Editing a minibinder against SirA

The target is SirA, the sporulation inhibitor of replication protein from Bacillaceae.

Target sequence: MRHYEIYLIVEEVARHYFGQEAKLFQLFLEHEQAKWSQRDLLNRQIAYISEPIPTLQVQQKLQAAFKQRLGYVTNEQTHYLEMKQEESKAELVIHSHRILLTGAGTTVCETMFFEVLRRLHACFFAVDFEHANYGWLNPIKQVRLI

Starting binder: NLEERKKEYKEVLKKLKKLGKKFAKVLKKGGEDSKEKTMKLVEEVVKIAKKHPKVSRIIFVEQHTGGDEGLKKLMQYAILYLN

A model of the two together, with the target as the first chain:
Amino acid sequence: MRHYEIYLIVEEVARHYFGQEAKLFQLFLEHEQAKWSQRDLLNRQIAYISEPIPTLQVQQKLQAAFKQRLGYVTNEQTHYLEMKQEESKAELVIHSHRILLTGAGTTVCETMFFEVLRRLHACFFAVDFEHANYGWLNPIKQVRLI
Amino acid sequence: NLEERKKEYKEVLKKLKKLGKKFAKVLKKGGEDSKEKTMKLVEEVVKIAKKHPKVSRIIFVEQHTGGDEGLKKLMQYAILYLN
């Protein structure tokens, strides 16, 4: 089972650290490993370098992409996708400052969610801490600001 | 615009590194007024970060991967006052 935390990184950080994703991951890893007493400070660190999720736009794009699919169910901020022939399931939950995505079986369903998100905004950054897997949903090179 | 951003980055980084060095001295010496000195340094970082928000965010991330530990901690405190 795979667990992704997806953040919308502010443009200046995303453009500057494109190709240097490990540096950005270290900041998220510090947050993941923090003691409870440090959590508020580290939440503010993440908020300092990220944007609020455009929740209405994400909701609308997901529904437009999948509403005709038999294996798609949505309720409020939760979107569920199953493809039985590919042995794939995924659940996406939209929060105000991050998207949580869980995948099971093959990666087909979570990849379908990633494709919708990458077209909506260039600066979505996904982290799977358990597998040390991270990166931009949109891998197109960006011009650095400095 | 790119050249203006590079100049801004260099100027802001220079100012922040100076404050980080001052903070490292405060931590080393300690003393009865170290809390007040720390808050003055935090206030200076907040002022810089509000005036130069984009380059300050870039510099903040940079400090997490082998940057100045004093500056990293000072900026972490300053973030409590930034939103």
């Amino acid at each position: 089972m795979r667990h992704y935390e997806i953040y919308l990184i502010v443009e200046e950080v995303a453009r500057h650290y494109f190709g240097q994703e490990a540096k950005l991951f270290q900041l998220f890893l510090e947050h993941e490993q923090a003691k409870w007493s440090q959590r508020d400070l580290l939440n503010r660190q993440i908020a300092y370098i990220s944007e609020p999720i455009p929740t209405l736009q994400v909701q609308q794009k997901l529904q437009a992409a999948f509403k005709q699919r038999l294996g798609y169910v949505t309720n409020e901020q939760t979107h569920y996708l199953e493809m039985k022939q590919e042995e794939s399931k995924a659940e996406l939950v939209i929060h105000s400052h991050r998207i949580l995505l869980t995948g099971a079986g093959t990666t087909v369903c979570e990849t379908m969610f990633f494709e919708v998100l990458r077209r909506l905004h260039a600066c979505f950054f996904a982290v799977d801490f358990e597998h040390a897997n991270y990166g931009w949903l949109n891998p197109i090179k960006q011009v650095r600001l400095i | 615009n790119l050249e203006e951003r590079k100049k801004e980055y260099k100027e802001v980084l220079k100012k922040l590194k100076k404050l980080g060095k001052k903070f490292a001295k405060v931590l080393k010496k300690g003393g009865e007024d170290s809390k007040e000195k720390t808050m003055k340094l935090v206030e200076e970082v907040v002022k810089i970060a509000k005036k130069h928000p984009k380059v300050s965010r870039i510099i903040f991330v940079e400090q997490h991967t082998g940057g100045d530990e004093g500056l990293k901690k000072l900026m972490q405190y300053a973030i409590l006052y930034l939103n």

All structures and binding changes here are computed predictions, not laboratory measurements.

Q: Would you say L80A, in the binder's fourth helix, pushes predicted affinity up or down?

A: Neither direction, it seems, so the starting design remains the parent. Leucine rests against target L41 and R44, with its backbone hydrogen-bonded to R44. Alanine only grazes R44, which suggests those contacts are dispensable.

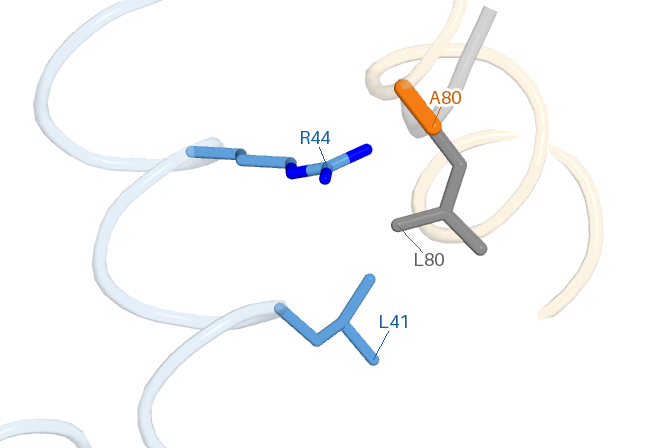
L80A beside target L41 and R44, with the old side chain gray, the new one orange and target residues blue. In every panel, a dashed line is a polar contact in that particular model; the text counts only contacts that most of the models share.

Q: True or false: the I79E mutant, also in helix 4, would outperform the parent in binding.

A: False, it is predicted to do far worse. Isoleucine lies against target R44, Q45 and Y48, whereas the mutant cannot be placed reliably. Burying a charge there may be costly.

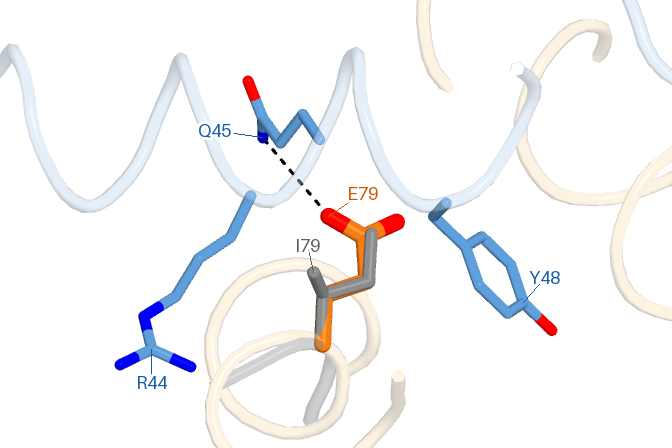
I79E with target R44, Q45 and Y48.

Q: Is A49W in helix 2, with T65E in the loop after helix 3, an upgrade?

A: No, it is a large predicted downgrade. Tryptophan leans on target Y48, which alanine hardly reaches. Glutamate keeps target K23 but trades Q26 for a hydrogen bond to Y17. Elsewhere, binder I58 loses its backbone bond to that tyrosine, and binder K72 its salt bridge to target E30. Either edit could be responsible.

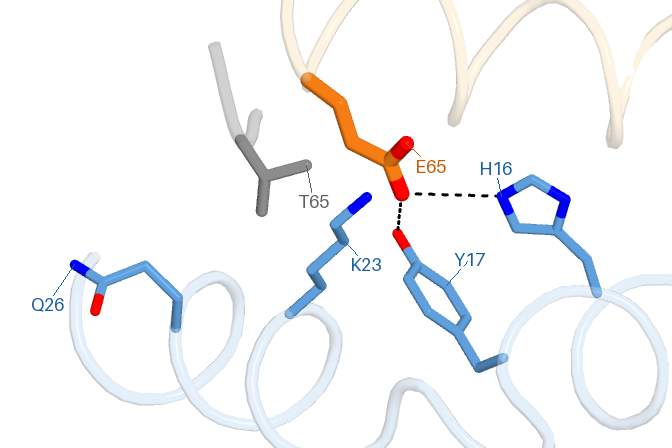
T65E with target H16, Y17, K23 and Q26.

Q: How does I58M, in helix 3, alter the way the binder recognises SirA?

A: Predicted recognition worsens sharply. Isoleucine nestles among target E12, H16, Y17 and I146. Methionine keeps the backbone bond to Y17 but swaps packing against Y17 and I146 for L145. A branched, less flexible side chain may fit better.

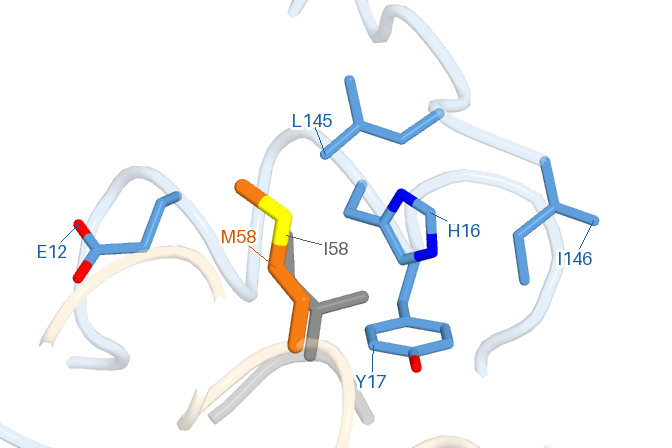
I58M with target E12, H16, Y17, L145 and I146.

Q: Is binding enhanced by K6R in helix 1 together with F60S in helix 3?

A: Yes, predicted binding is enhanced, and this mutant becomes the parent. Arginine touches target I146, as lysine does. Serine gives up phenylalanine's packing against target L27 and Q45, keeps Y48, and hydrogen-bonds to Q45 through its backbone. The ring may have crowded the site, but neither edit is tested alone.

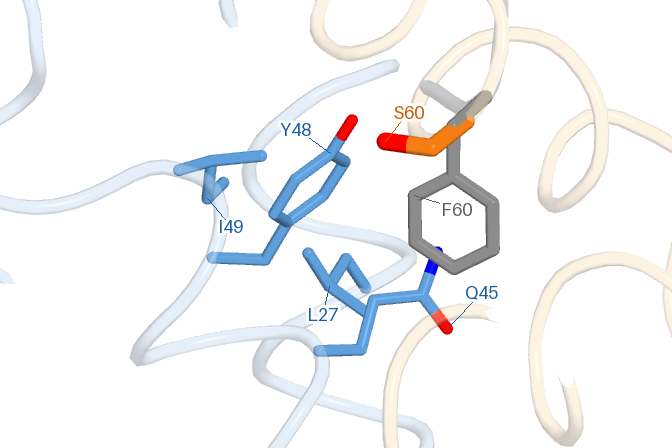
F60S with target L27, Q45, Y48 and I49.

Q: Suppose K54H and E62L are introduced into helix 3. What happens to binding?

A: It is expected to weaken greatly. In the parent, K54 meets target E12, while E62 touches target Y17 and bonds to it through the backbone. The mutant has no dependable placement, so its contacts cannot explain the loss.

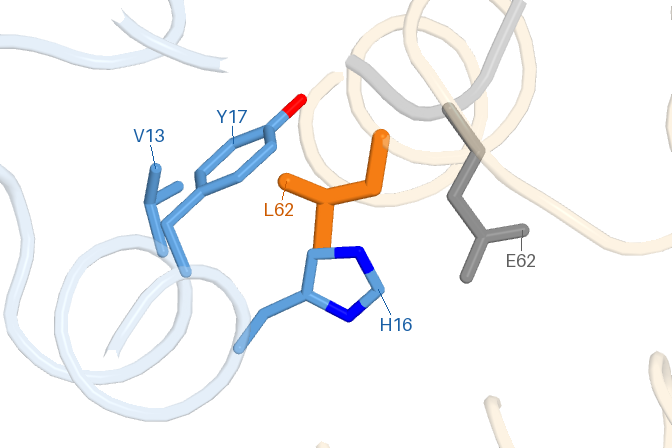
E62L with target V13, H16 and Y17.

Q: Does R57Y, in helix 3, push predicted affinity up or down?

A: Down, a long way. Arginine forms a salt bridge with target E12, lies against target Y48 and hydrogen-bonds to its backbone. Tyrosine lacks the positive charge, which may be why no convincing complex emerges.

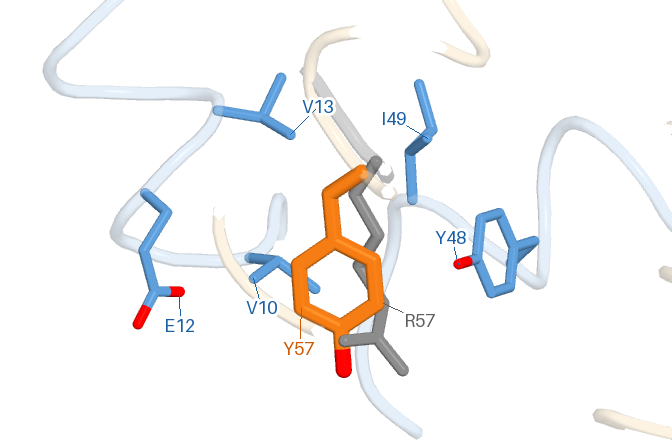
R57Y with target V10, E12, V13, Y48 and I49.

Q: True or false: H64Y in helix 3, combined with L80A, would outperform the parent.

A: True, as predicted, and both edits carry forward. Histidine touches target L27 and Q45 and hydrogen-bonds to E30. Tyrosine drops that bond but spreads across Q26, L27, E30, L42 and Q45. Binder A80 replaces leucine's packing with a backbone bond to target R44. The larger ring plausibly drives the gain, although L80A was neutral only in an earlier parent.

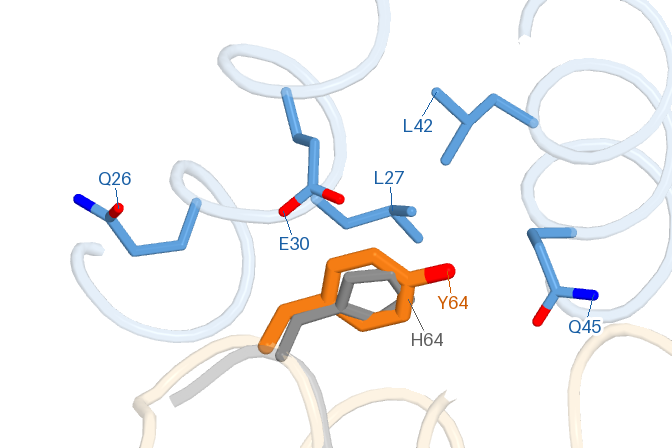
H64Y with target Q26, L27, E30, L42 and Q45.

Q: Is L2K in helix 1, with the reversal A80L, an upgrade?

A: No, it is a steep computed downgrade. Binder L2 rests on target I146, while lysine merely brushes R144 and L145. Binder L80 regains contact with target L41 and R44 through packing but loses the backbone bond. Putting a charge in place of a hydrophobic contact may hurt, though the edits cannot be separated.

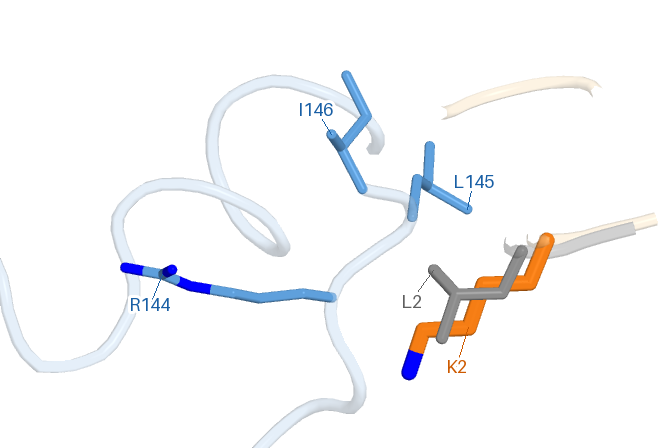
L2K with target R144, L145 and I146.

Q: How do Y64L and I79V together alter recognition?

A: Modelled recognition becomes much worse, and the binder's placement is uncertain. Both edits shrink side chains, one that covers the patch around target L27 and one that sits against target R44, Q45 and Y48. Either site may be left underfilled.

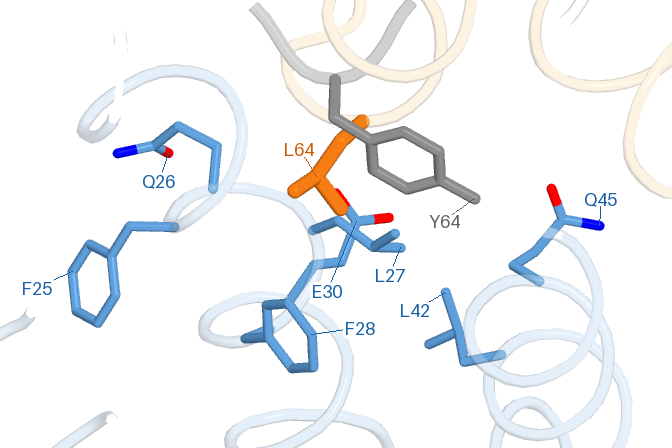
Y64L, laid onto the parent's pose, with target F25, Q26, L27, F28, E30, L42 and Q45.

Q: Is binding enhanced by R57M together with K72H in helix 4?

A: No, predicted binding is greatly diminished. Methionine touches target V10, V13 and Y48 but loses the salt bridge to E12 and the bond to Y48's backbone. Histidine loses lysine's bridge to target E30 and finds no stable partner. Binder R5 now pairs with target E12, apparently without compensating.

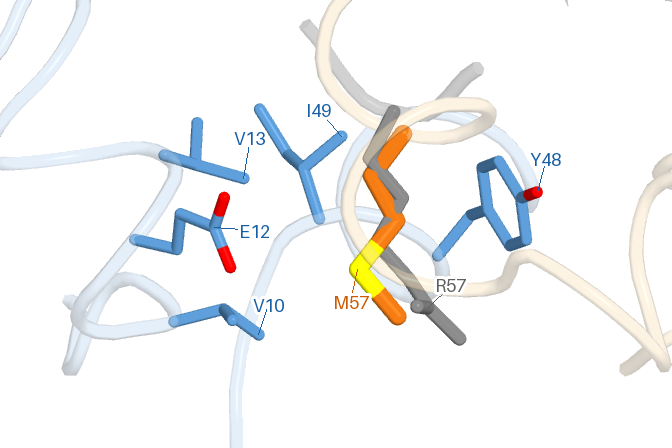
R57M with target V10, E12, V13, Y48 and I49.

Q: Suppose T65S is introduced into the binder's loop. What happens to binding?

A: It is predicted to improve, and this mutant is the new parent. Both residues touch target K23, so the contacts do not explain the gain. Losing a methyl group might let the loop settle more comfortably.

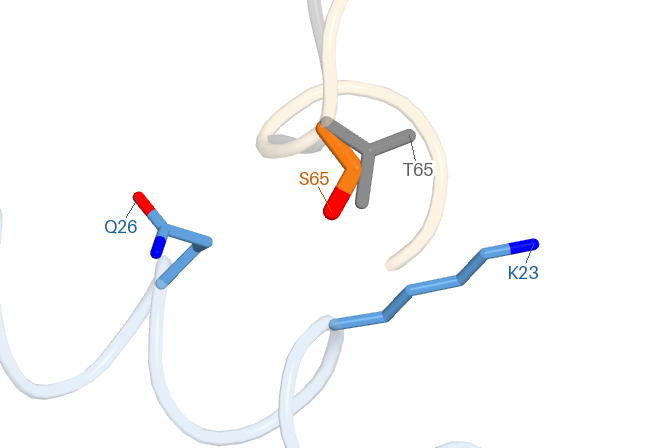
T65S with target K23 and Q26.

Q: In your view, does L2I push predicted affinity up or down?

A: Neither, apparently, and the parent keeps leucine. Both side chains lie against target I146, suggesting that this hydrophobic contact tolerates a change in branching.

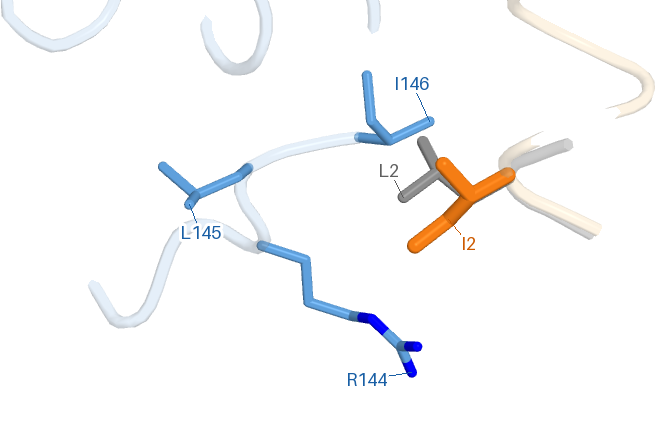
L2I with target R144, L145 and I146.

Q: True or false: the R57F mutant would outperform the parent.

A: False, its predicted binding falls far short, with no trustworthy bound arrangement. Phenylalanine's side chain can supply neither arginine's salt bridge to target E12 nor its hydrogen bond to the backbone of target Y48, which probably accounts for the loss.

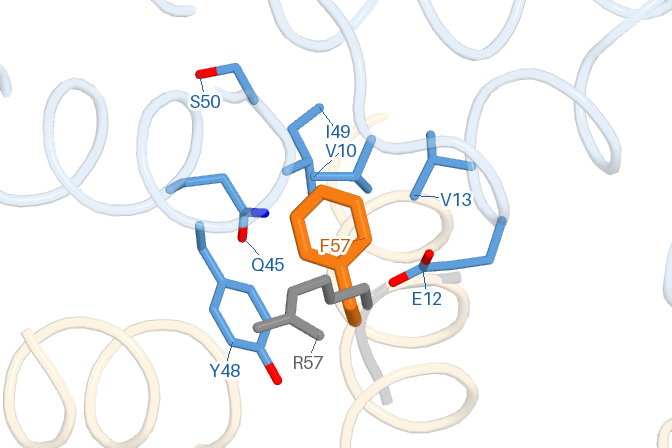
R57F, laid onto the parent's pose, with target V10, E12, V13, Q45, Y48, I49 and S50.

Q: Is Q76Y, in helix 4, an upgrade?

A: No, it is a major predicted downgrade. Glutamine only skims target L41 and L42, while tyrosine settles against L42. Elsewhere, binder I58 shifts from target I146 to L145. The added bulk may disturb the overall fit, since the local contacts show no obvious harm.

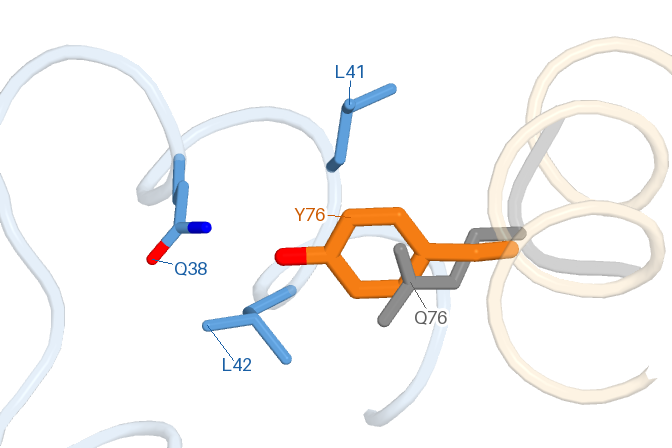
Q76Y with target Q38, L41 and L42.

Q: How do S60V and Y64K together alter recognition?

A: Predicted recognition worsens greatly. Valine keeps target Y48 but loses serine's hydrogen bond to Q45. Lysine forms a salt bridge with target E30 but gives up Q26, L42 and Q45. Binder R57 also loses its bridge to target E12. The new charge pairs, including binder E62 with target K23, seem insufficient to offset these losses.

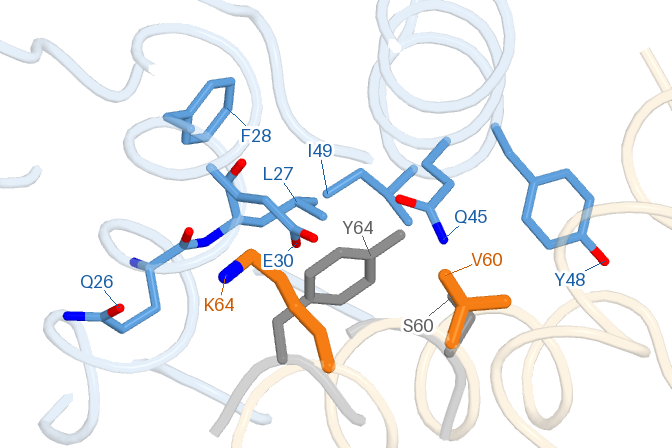
Y64K and S60V with target Q26, L27, F28, E30, Q45, Y48 and I49.

Q: Is binding enhanced by Y64N with S65Q?

A: No, computed binding is diminished. Asparagine keeps target L27 and hydrogen-bonds to E30, but covers less surface than tyrosine. Glutamine reaches target Q26 as well as K23, while binder S60 loses its bond to target Q45. Losing the ring is a plausible cause, though it is not isolated.

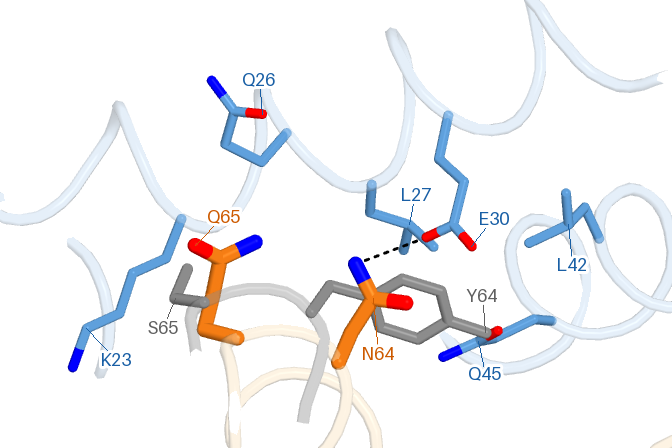
Y64N and S65Q with target K23, Q26, L27, E30, L42 and Q45.

The best design overall carries K6R, F60S, H64Y, T65S and L80A. It is predicted to bind far better than the start, through a confidently modelled interface.

Final binder: NLEERRKEYKEVLKKLKKLGKKFAKVLKKGGEDSKEKTMKLVEEVVKIAKKHPKVSRIISVEQYSGGDEGLKKLMQYAIAYLN

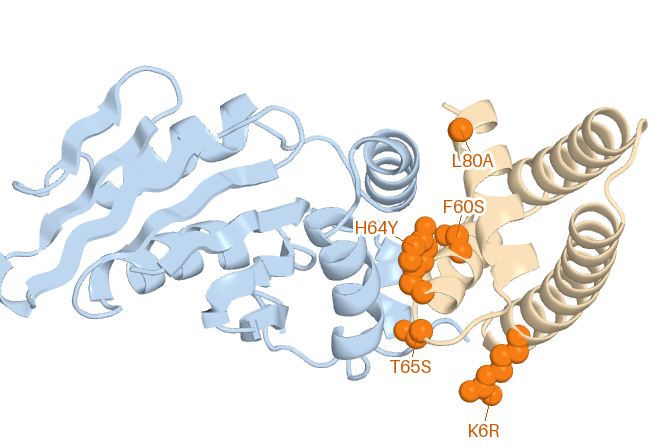
The final complex, with the target pale blue, the binder pale orange and side chains that differ from the start as orange spheres.

The predictions favor an interface centred on the binder's third helix. They prefer arginine at 57, linking target E12 and Y48, and isoleucine at 58, against target H16, Y17 and I146. Tyrosine at 64, spread over the patch around target L27, and small, polar serine at 60, beside target Q45, also look favorable, though both are tested only in paired edits. In the following loop, serine at 65 is preferred to threonine.

On the flanks, the predictions favor keeping binder I79 against target R44, Q45 and Y48, and probably K72 paired with target E30. Leucine or isoleucine serves at position 2, and alanine suffices at 80. They argue against uncharged, hydrophobic replacements at 57, methionine at 58, tyrosine at 76 and glutamate at 79.